User: How does an antibody grip a surface that mixes acidic and basic side chains with exposed hydrophobic ones? The target is a LuxR C-terminal-related transcriptional regulator from Mycolicibacterium, possibly just one domain of it.

Target sequence: MTTTRNATSDGCSCGFRQGQHLTSTATARPHLTERQREVILAWLQYGTKERVAEELFVTASTVKTHLQRVRQSYTDAGRPASSKFALFIRAVQDGLIDIRDDEMLRRFFANHDDR

Starting antibody Fv: VH: DVQLQESGPSLVKPSQTLSLTCSVTGDSITSDYWSWIRKFPGNRLEYMGFVNDDGRTYYNPSLKSRISITRDTSKNQYYLDLNSVTTEDTATYYCANLGNSYWGQGTLVTVSA VL: DIVLTQSPATLSVTPGNSVSLSCRASQSVSIFFHWYQQKSHESPRLLIKYISQRVSGIPSRFSGSGSGTDFTLSINSVETEDFGMYFCQQSSRGLLTFGGGTKLEIK

Model: It has to pair the charges while covering the greasy patches. Everything here, structures and outcomes alike, is a model prediction, and experiments might show otherwise. H: and L: mark the antibody's heavy and light chains, each numbered sequentially; unprefixed residues belong to the target.

At the start, H:D53 forms a salt bridge with R35, while H:F50 and H:Y58 rest against loop residue F57. L:F32 lies across E38, A42, E55 and L56, and L:K49 and L:R93 pair with E34 and E54, respectively. Each round is compared with the parent sequence, the best design up to then.

User: What happens with H:G99A in CDR-H3 and L:V29P in CDR-L1?

Model: The pair ranks worse and is dropped. Alanine adds packing on E34 and R35, but proline gives up valine's faint contact with R107. Farther away, H:F50 leaves F57 and L:R93 loses its salt bridge to E54, which may outweigh the local gain.

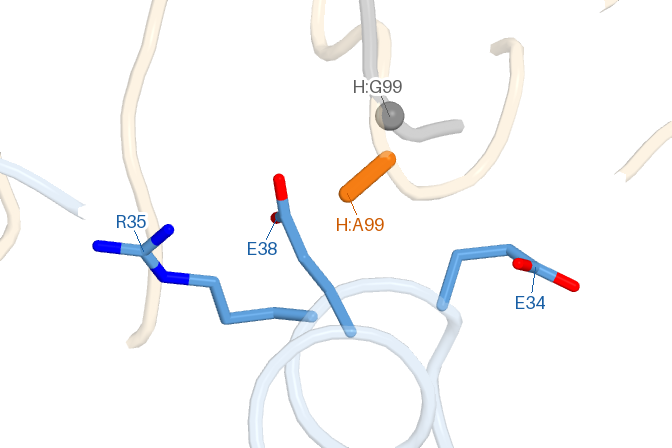
H:G99A beside E34, R35 and E38, with the old side chain gray, the new one orange and target residues blue. Each close-up shows one of several predicted models, with close polar atoms joined by dashes; the text counts only contacts that most of the models share.

User: And H:D32K in CDR-H1 with L:Q53I in CDR-L2?

Model: These are predicted to be severely damaging, and no reliable complex emerges. Lysine puts a positive charge where aspartate brushed R35, and isoleucine cannot make glutamine's hydrogen bond to the L96 backbone. Either could be responsible.

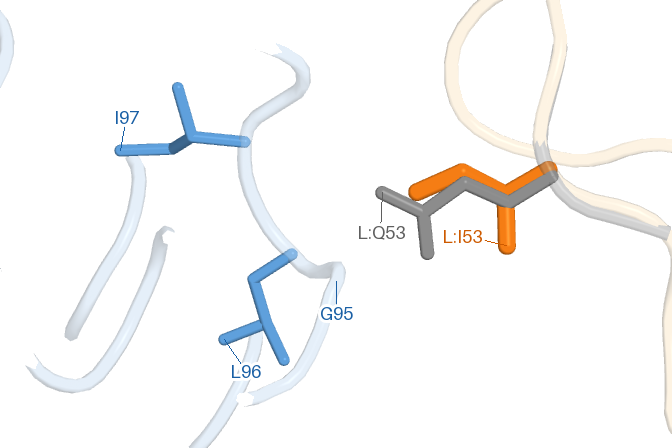
L:Q53I overlaid on the parent's pose, near G95, L96 and I97.

User: How about H:D53E in CDR-H2 and L:R93K in CDR-L3?

Model: This design ranks better and becomes the parent sequence. Glutamate, one carbon longer, keeps the R35 salt bridge while also packing on T62 and hydrogen bonding to H66. Neighboring H:D54 gains a bond to the T59 backbone. Lysine loses arginine's E54 salt bridge and only grazes E55, so the benefit probably comes from the heavy chain.

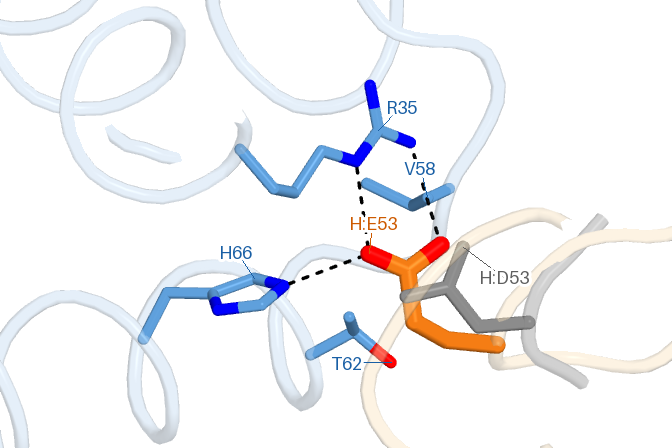
H:D53E among R35, V58, T62 and H66.

User: What do H:F50Y and L:R54M do, both in CDR2 loops?

Model: They rank far worse, leaving the binding mode uncertain. H:F50 packed against F57, where an added hydroxyl might fit poorly. L:R54 had no lasting target contact, though replacing it could affect its own loop.

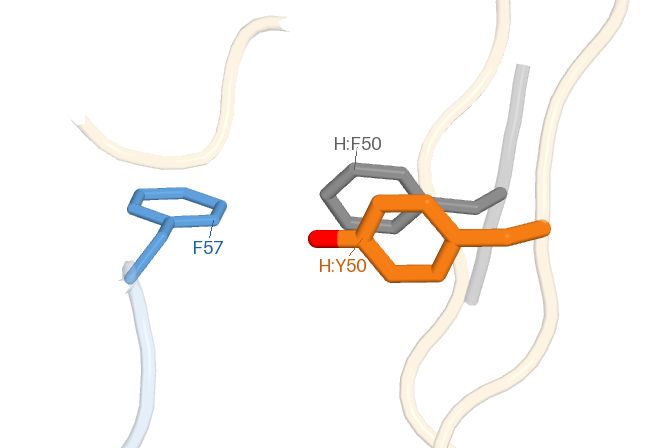
H:F50Y next to F57.

User: Suppose H:R56M in CDR-H2 is combined with L:F32Y in CDR-L1?

Model: Heavy damage is predicted, again without a dependable pose. H:R56 lay against F57 and hydrogen bonded to the V58 backbone, a bond methionine's side chain cannot make. Tyrosine adds a polar group to the ring that rested on E38. Their effects cannot be separated here.

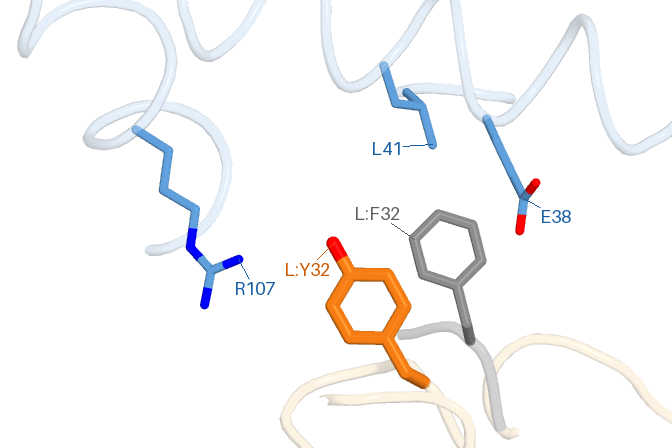
L:F32Y superimposed on the parent's pose, with E38, L41 and R107.

User: What about H:G99E with L:I31G in CDR-L1?

Model: The result ranks much worse, and its placement is unclear. Glutamate would bring negative charge close to E34, which glycine just touched. Meanwhile, removing the isoleucine side chain takes away hydrophobic packing on M104.

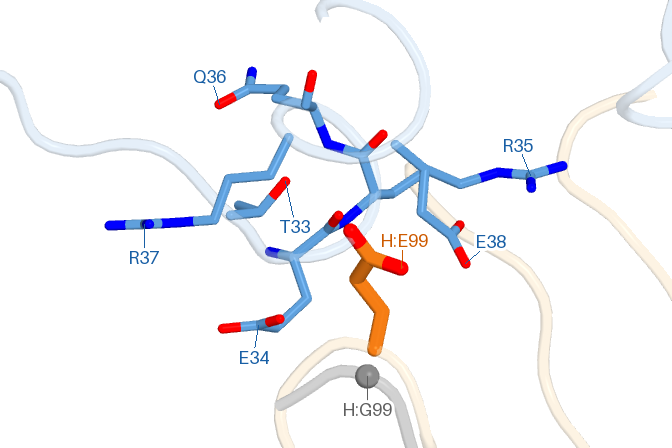
H:G99E placed on the parent's pose, alongside target residues T33 through E38.

User: How do the adjacent CDR-H2 mutations H:E53P and H:D54E fare?

Model: Together they are predicted to be very damaging, yielding no trustworthy structure. Proline removes the carboxylate that engaged R35 and H66, and it constrains the backbone. That could also displace H:54, where aspartate bonded to T59 and T62.

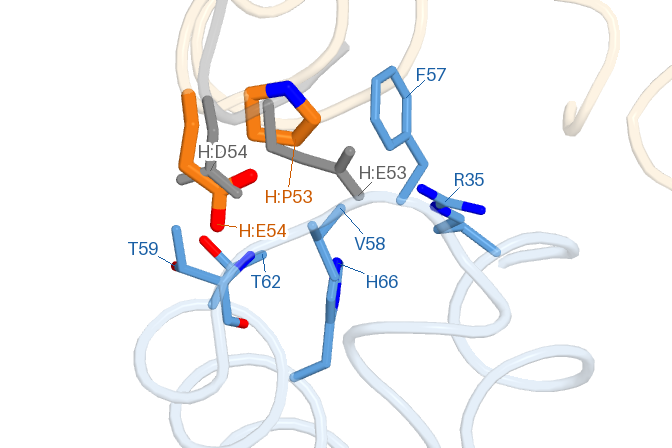
H:E53P and H:D54E laid over the parent's pose, near R35, F57, T59, T62 and H66.

User: And H:D54E paired with L:S92T in CDR-L3?

Model: This combination is predicted to be advantageous and is carried forward. Glutamate keeps aspartate's hydrogen bonds, adds one to the T59 side chain, and extends its packing to V58 and T62. Threonine makes only a glancing new contact with E55. Elsewhere, H:Y58 returns to F57 and L:K93 pairs with E54. In hindsight, proline looks the likelier problem in the previous round.

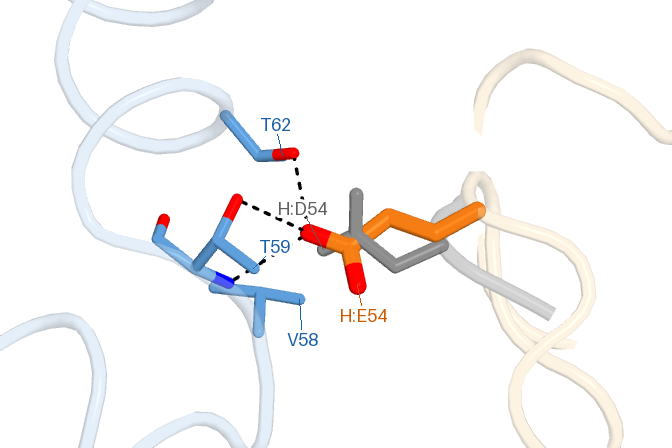
H:D54E against V58, T59 and T62.

User: What comes of H:N52W in CDR-H2 plus H:G99H?

Model: They rank far below the parent sequence. Tryptophan trades asparagine's hydrogen bond to the F57 backbone for packing on R35, V58 and H66, while histidine packs on E34 and bonds to E38. The antibody shifts, however, separating H:D32 from its salt-bridge partner R35 and H:E53 from T62. The added bulk seems to disturb the existing fit.

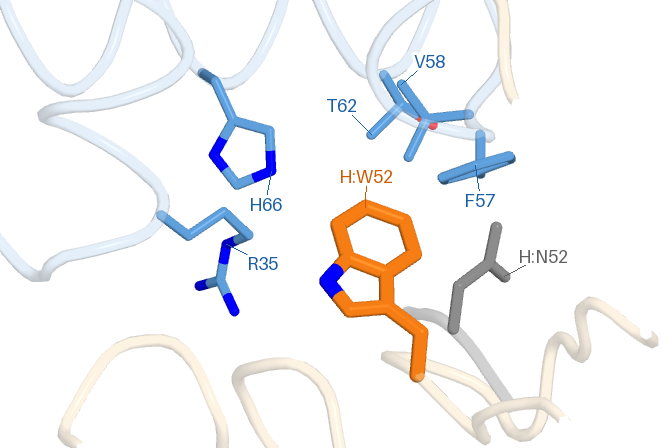
H:N52W with R35, F57, V58, T62 and H66.

User: What if H:S31K in CDR-H1 accompanies H:E53D?

Model: That ranks far worse, with no convincing docking. The shorter acid may lose its reach to T62 and H66, and lysine, replacing a serine that skimmed R35 and H66, may be repelled by R35. The starting design docked with aspartate here, so shortening alone is an incomplete explanation.

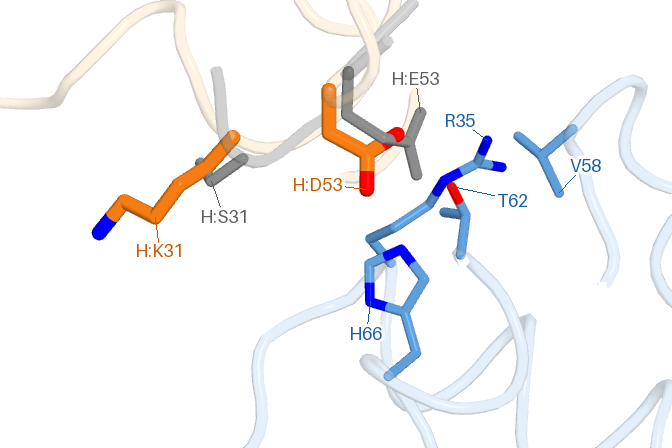
H:E53D and H:S31K overlaid on the parent's pose, around R35, V58, T62 and H66.

User: How do H:N100H in CDR-H3 and L:Y50F in CDR-L2 compare?

Model: A large setback is predicted for the pair. Histidine packs on T33 and E34, where asparagine hardly reached E34. Without its hydroxyl, the L:50 ring retains L41 but loses E38 and L96. The salt bridge from H:D32 to R35 also disappears.

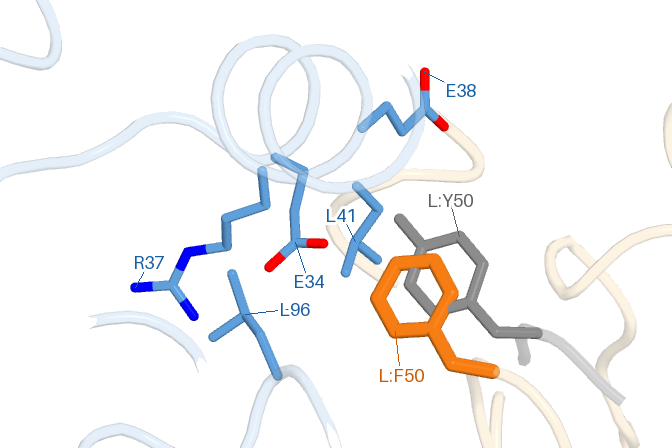
L:Y50F near E34, R37, E38, L41 and L96.

User: And H:N100H with L:F32Y?

Model: This also ranks much worse, despite new hydrogen bonds. Histidine bonds to the E34 backbone, and tyrosine to the backbones of E38 and A42, though it no longer packs on A42. H:D32 again loses its R35 salt bridge, hinting that the shared histidine disturbs the heavy chain. Both mutations have now appeared in two poor designs, but neither alone.

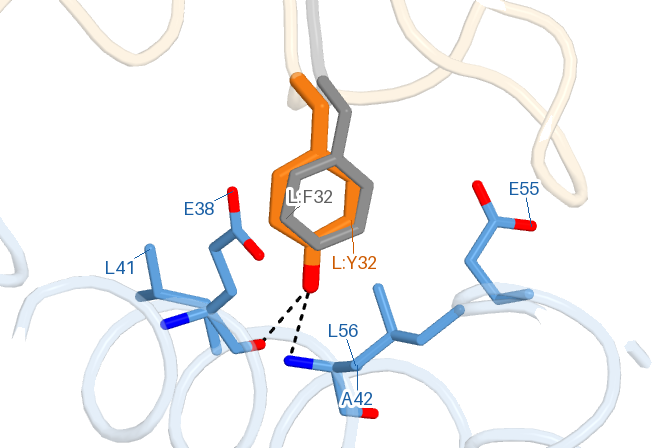
L:F32Y among E38, L41, A42, E55 and L56.

User: What is the effect of H:Y58A in CDR-H2 and L:L95K in CDR-L3?

Model: The design ranks better and takes over as the parent sequence. Alanine still touches F57, so the large ring appears dispensable. Neither leucine nor lysine at L:95 contacts the target consistently, and L:S67 loses its packing on E103. These contacts do not explain the improvement.

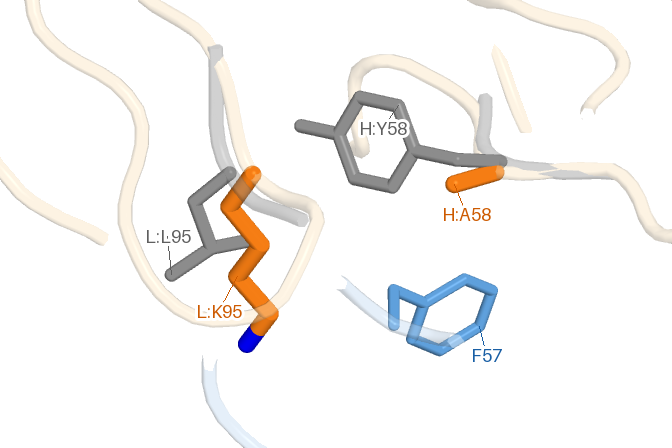
H:Y58A and L:L95K, with the target's F57.

User: What about H:R56Q with L:K93R?

Model: They are predicted to be tolerated, ranking about level, so the parent sequence stays. Glutamine gives up arginine's packing on F57. At L:93, arginine preserves lysine's E54 salt bridge and backbone bond to E55, although it approaches the like-charged R51. Either basic residue seems workable there.

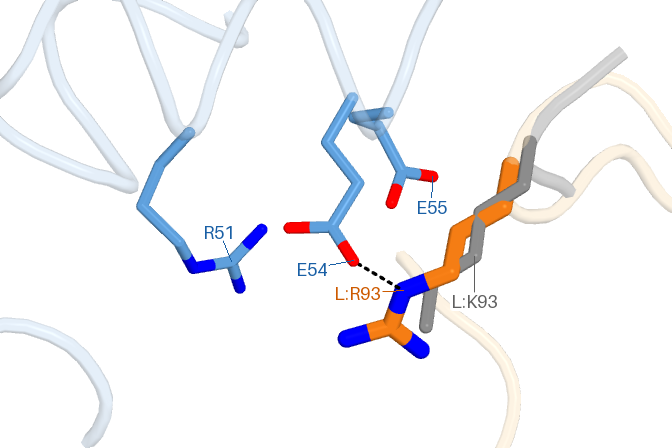
L:K93R beside R51, E54 and E55.

User: How does H:Y33W in CDR-H1 do with L:I51E in CDR-L2?

Model: The ranking is essentially unchanged, and neither is kept. Tryptophan packs on R35 as tyrosine did and adds a hydrogen bond to E38. Glutamate turns a marginal contact with R107 into a salt bridge, and nearby backbone bonds form. Losing the H:D32 salt bridge to R35 may offset these gains.

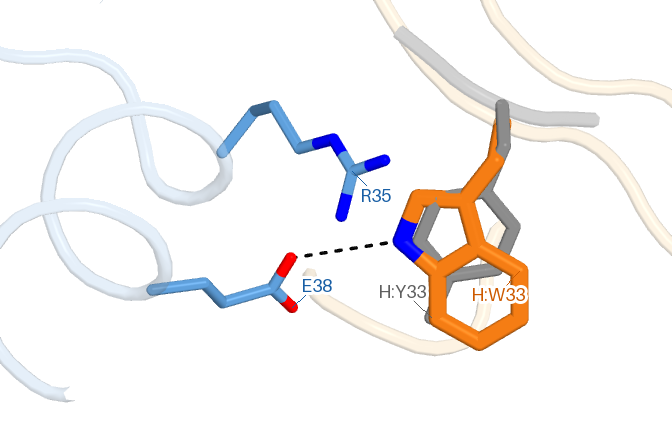
H:Y33W next to R35 and E38.

User: And H:R56K together with L:G94W in CDR-L3?

Model: These are predicted to be damaging. Lysine keeps little of arginine's contact with F57. Tryptophan packs on E55 and F57, which glycine only brushed, but L:S30 loses its bond to E55 and L:F32 comes away from E55 and L56. The large ring may be crowding out better contacts.

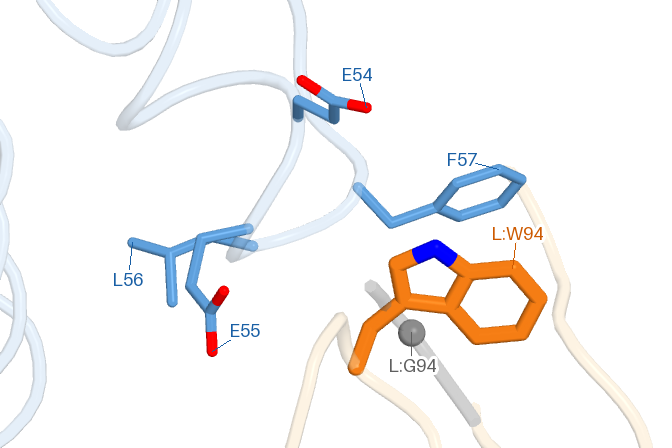
L:G94W with E54, E55, L56 and F57.

User: What follows from H:Y33L and H:E53N?

Model: The variant ranks far worse. Leucine still packs on R35, but neutral asparagine cannot form the salt bridge and retains only faint contact with R35, T62 and H66. H:D32 lets go of R35 too, leaving that arginine without either acidic partner, a plausible cause.

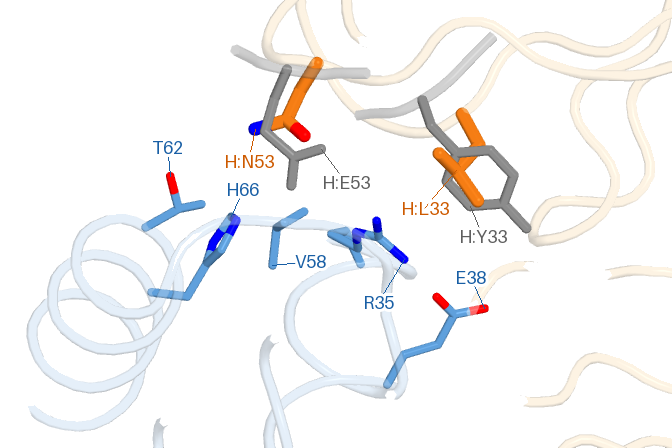
H:E53N and H:Y33L near R35, E38, V58, T62 and H66.

User: How about H:F50W with L:G94P?

Model: The prediction is strongly damaging. Tryptophan still meets F57, but H:A58 no longer does, and proline loses glycine's light contacts with E55 and F57. L:K93 leaves E54 for E38, coming close to the positive R35. A bulkier ring or a stiffer loop could drive this rearrangement.

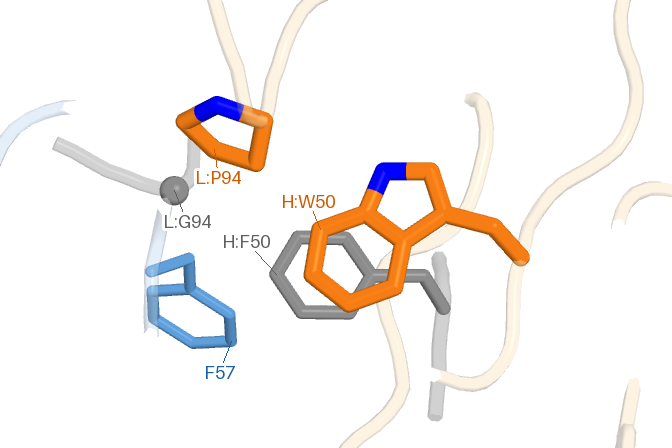
H:F50W and L:G94P, with F57.

User: Which design comes out best overall?

Model: The one carrying H:D53E, H:D54E, H:Y58A, L:S92T, L:R93K and L:L95K. It ranks far better than the start and has a confidently predicted interface.

Final sequence: VH: DVQLQESGPSLVKPSQTLSLTCSVTGDSITSDYWSWIRKFPGNRLEYMGFVNEEGRTAYNPSLKSRISITRDTSKNQYYLDLNSVTTEDTATYYCANLGNSYWGQGTLVTVSA VL: DIVLTQSPATLSVTPGNSVSLSCRASQSVSIFFHWYQQKSHESPRLLIKYISQRVSGIPSRFSGSGSGTDFTLSINSVETEDFGMYFCQQSTKGKLTFGGGTKLEIK

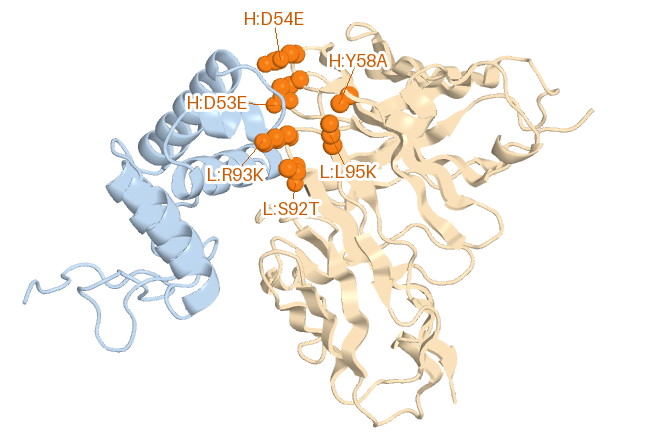
The whole final complex, with the target pale blue, the antibody pale orange and side chains that differ from the start as orange spheres.

User: So what does this target want from a binder?

Model: The predictions favor acids around R35 and the stretch from V58 to H66. H:D32 and H:E53 pair with R35, which H:Y33 packs against, while glutamates at H:53 and H:54 are long enough to reach H66 and the threonines T59 and T62. F57 is covered by H:F50, H:R56 and a small H:A58, with H:N52 bonding to its backbone.

On the light chain, they favor positive charges at L:49 and L:93, facing E34 and E54. L:I31, L:F32 and L:Y50 supply packing around M104, A42, L56 and L41, and L:Q53 offers a hydrogen bond to the L96 backbone.

Designs rank worse with lysine near R35, without glutamate at H:53, or with larger residues at H:50, H:52, H:99, H:100, L:32 or L:94. Because the mutations come in pairs, these individual preferences remain inferences. Extra contacts often come at the expense of existing ones, so the predictions favor modest changes that extend a side chain's reach while preserving the fit.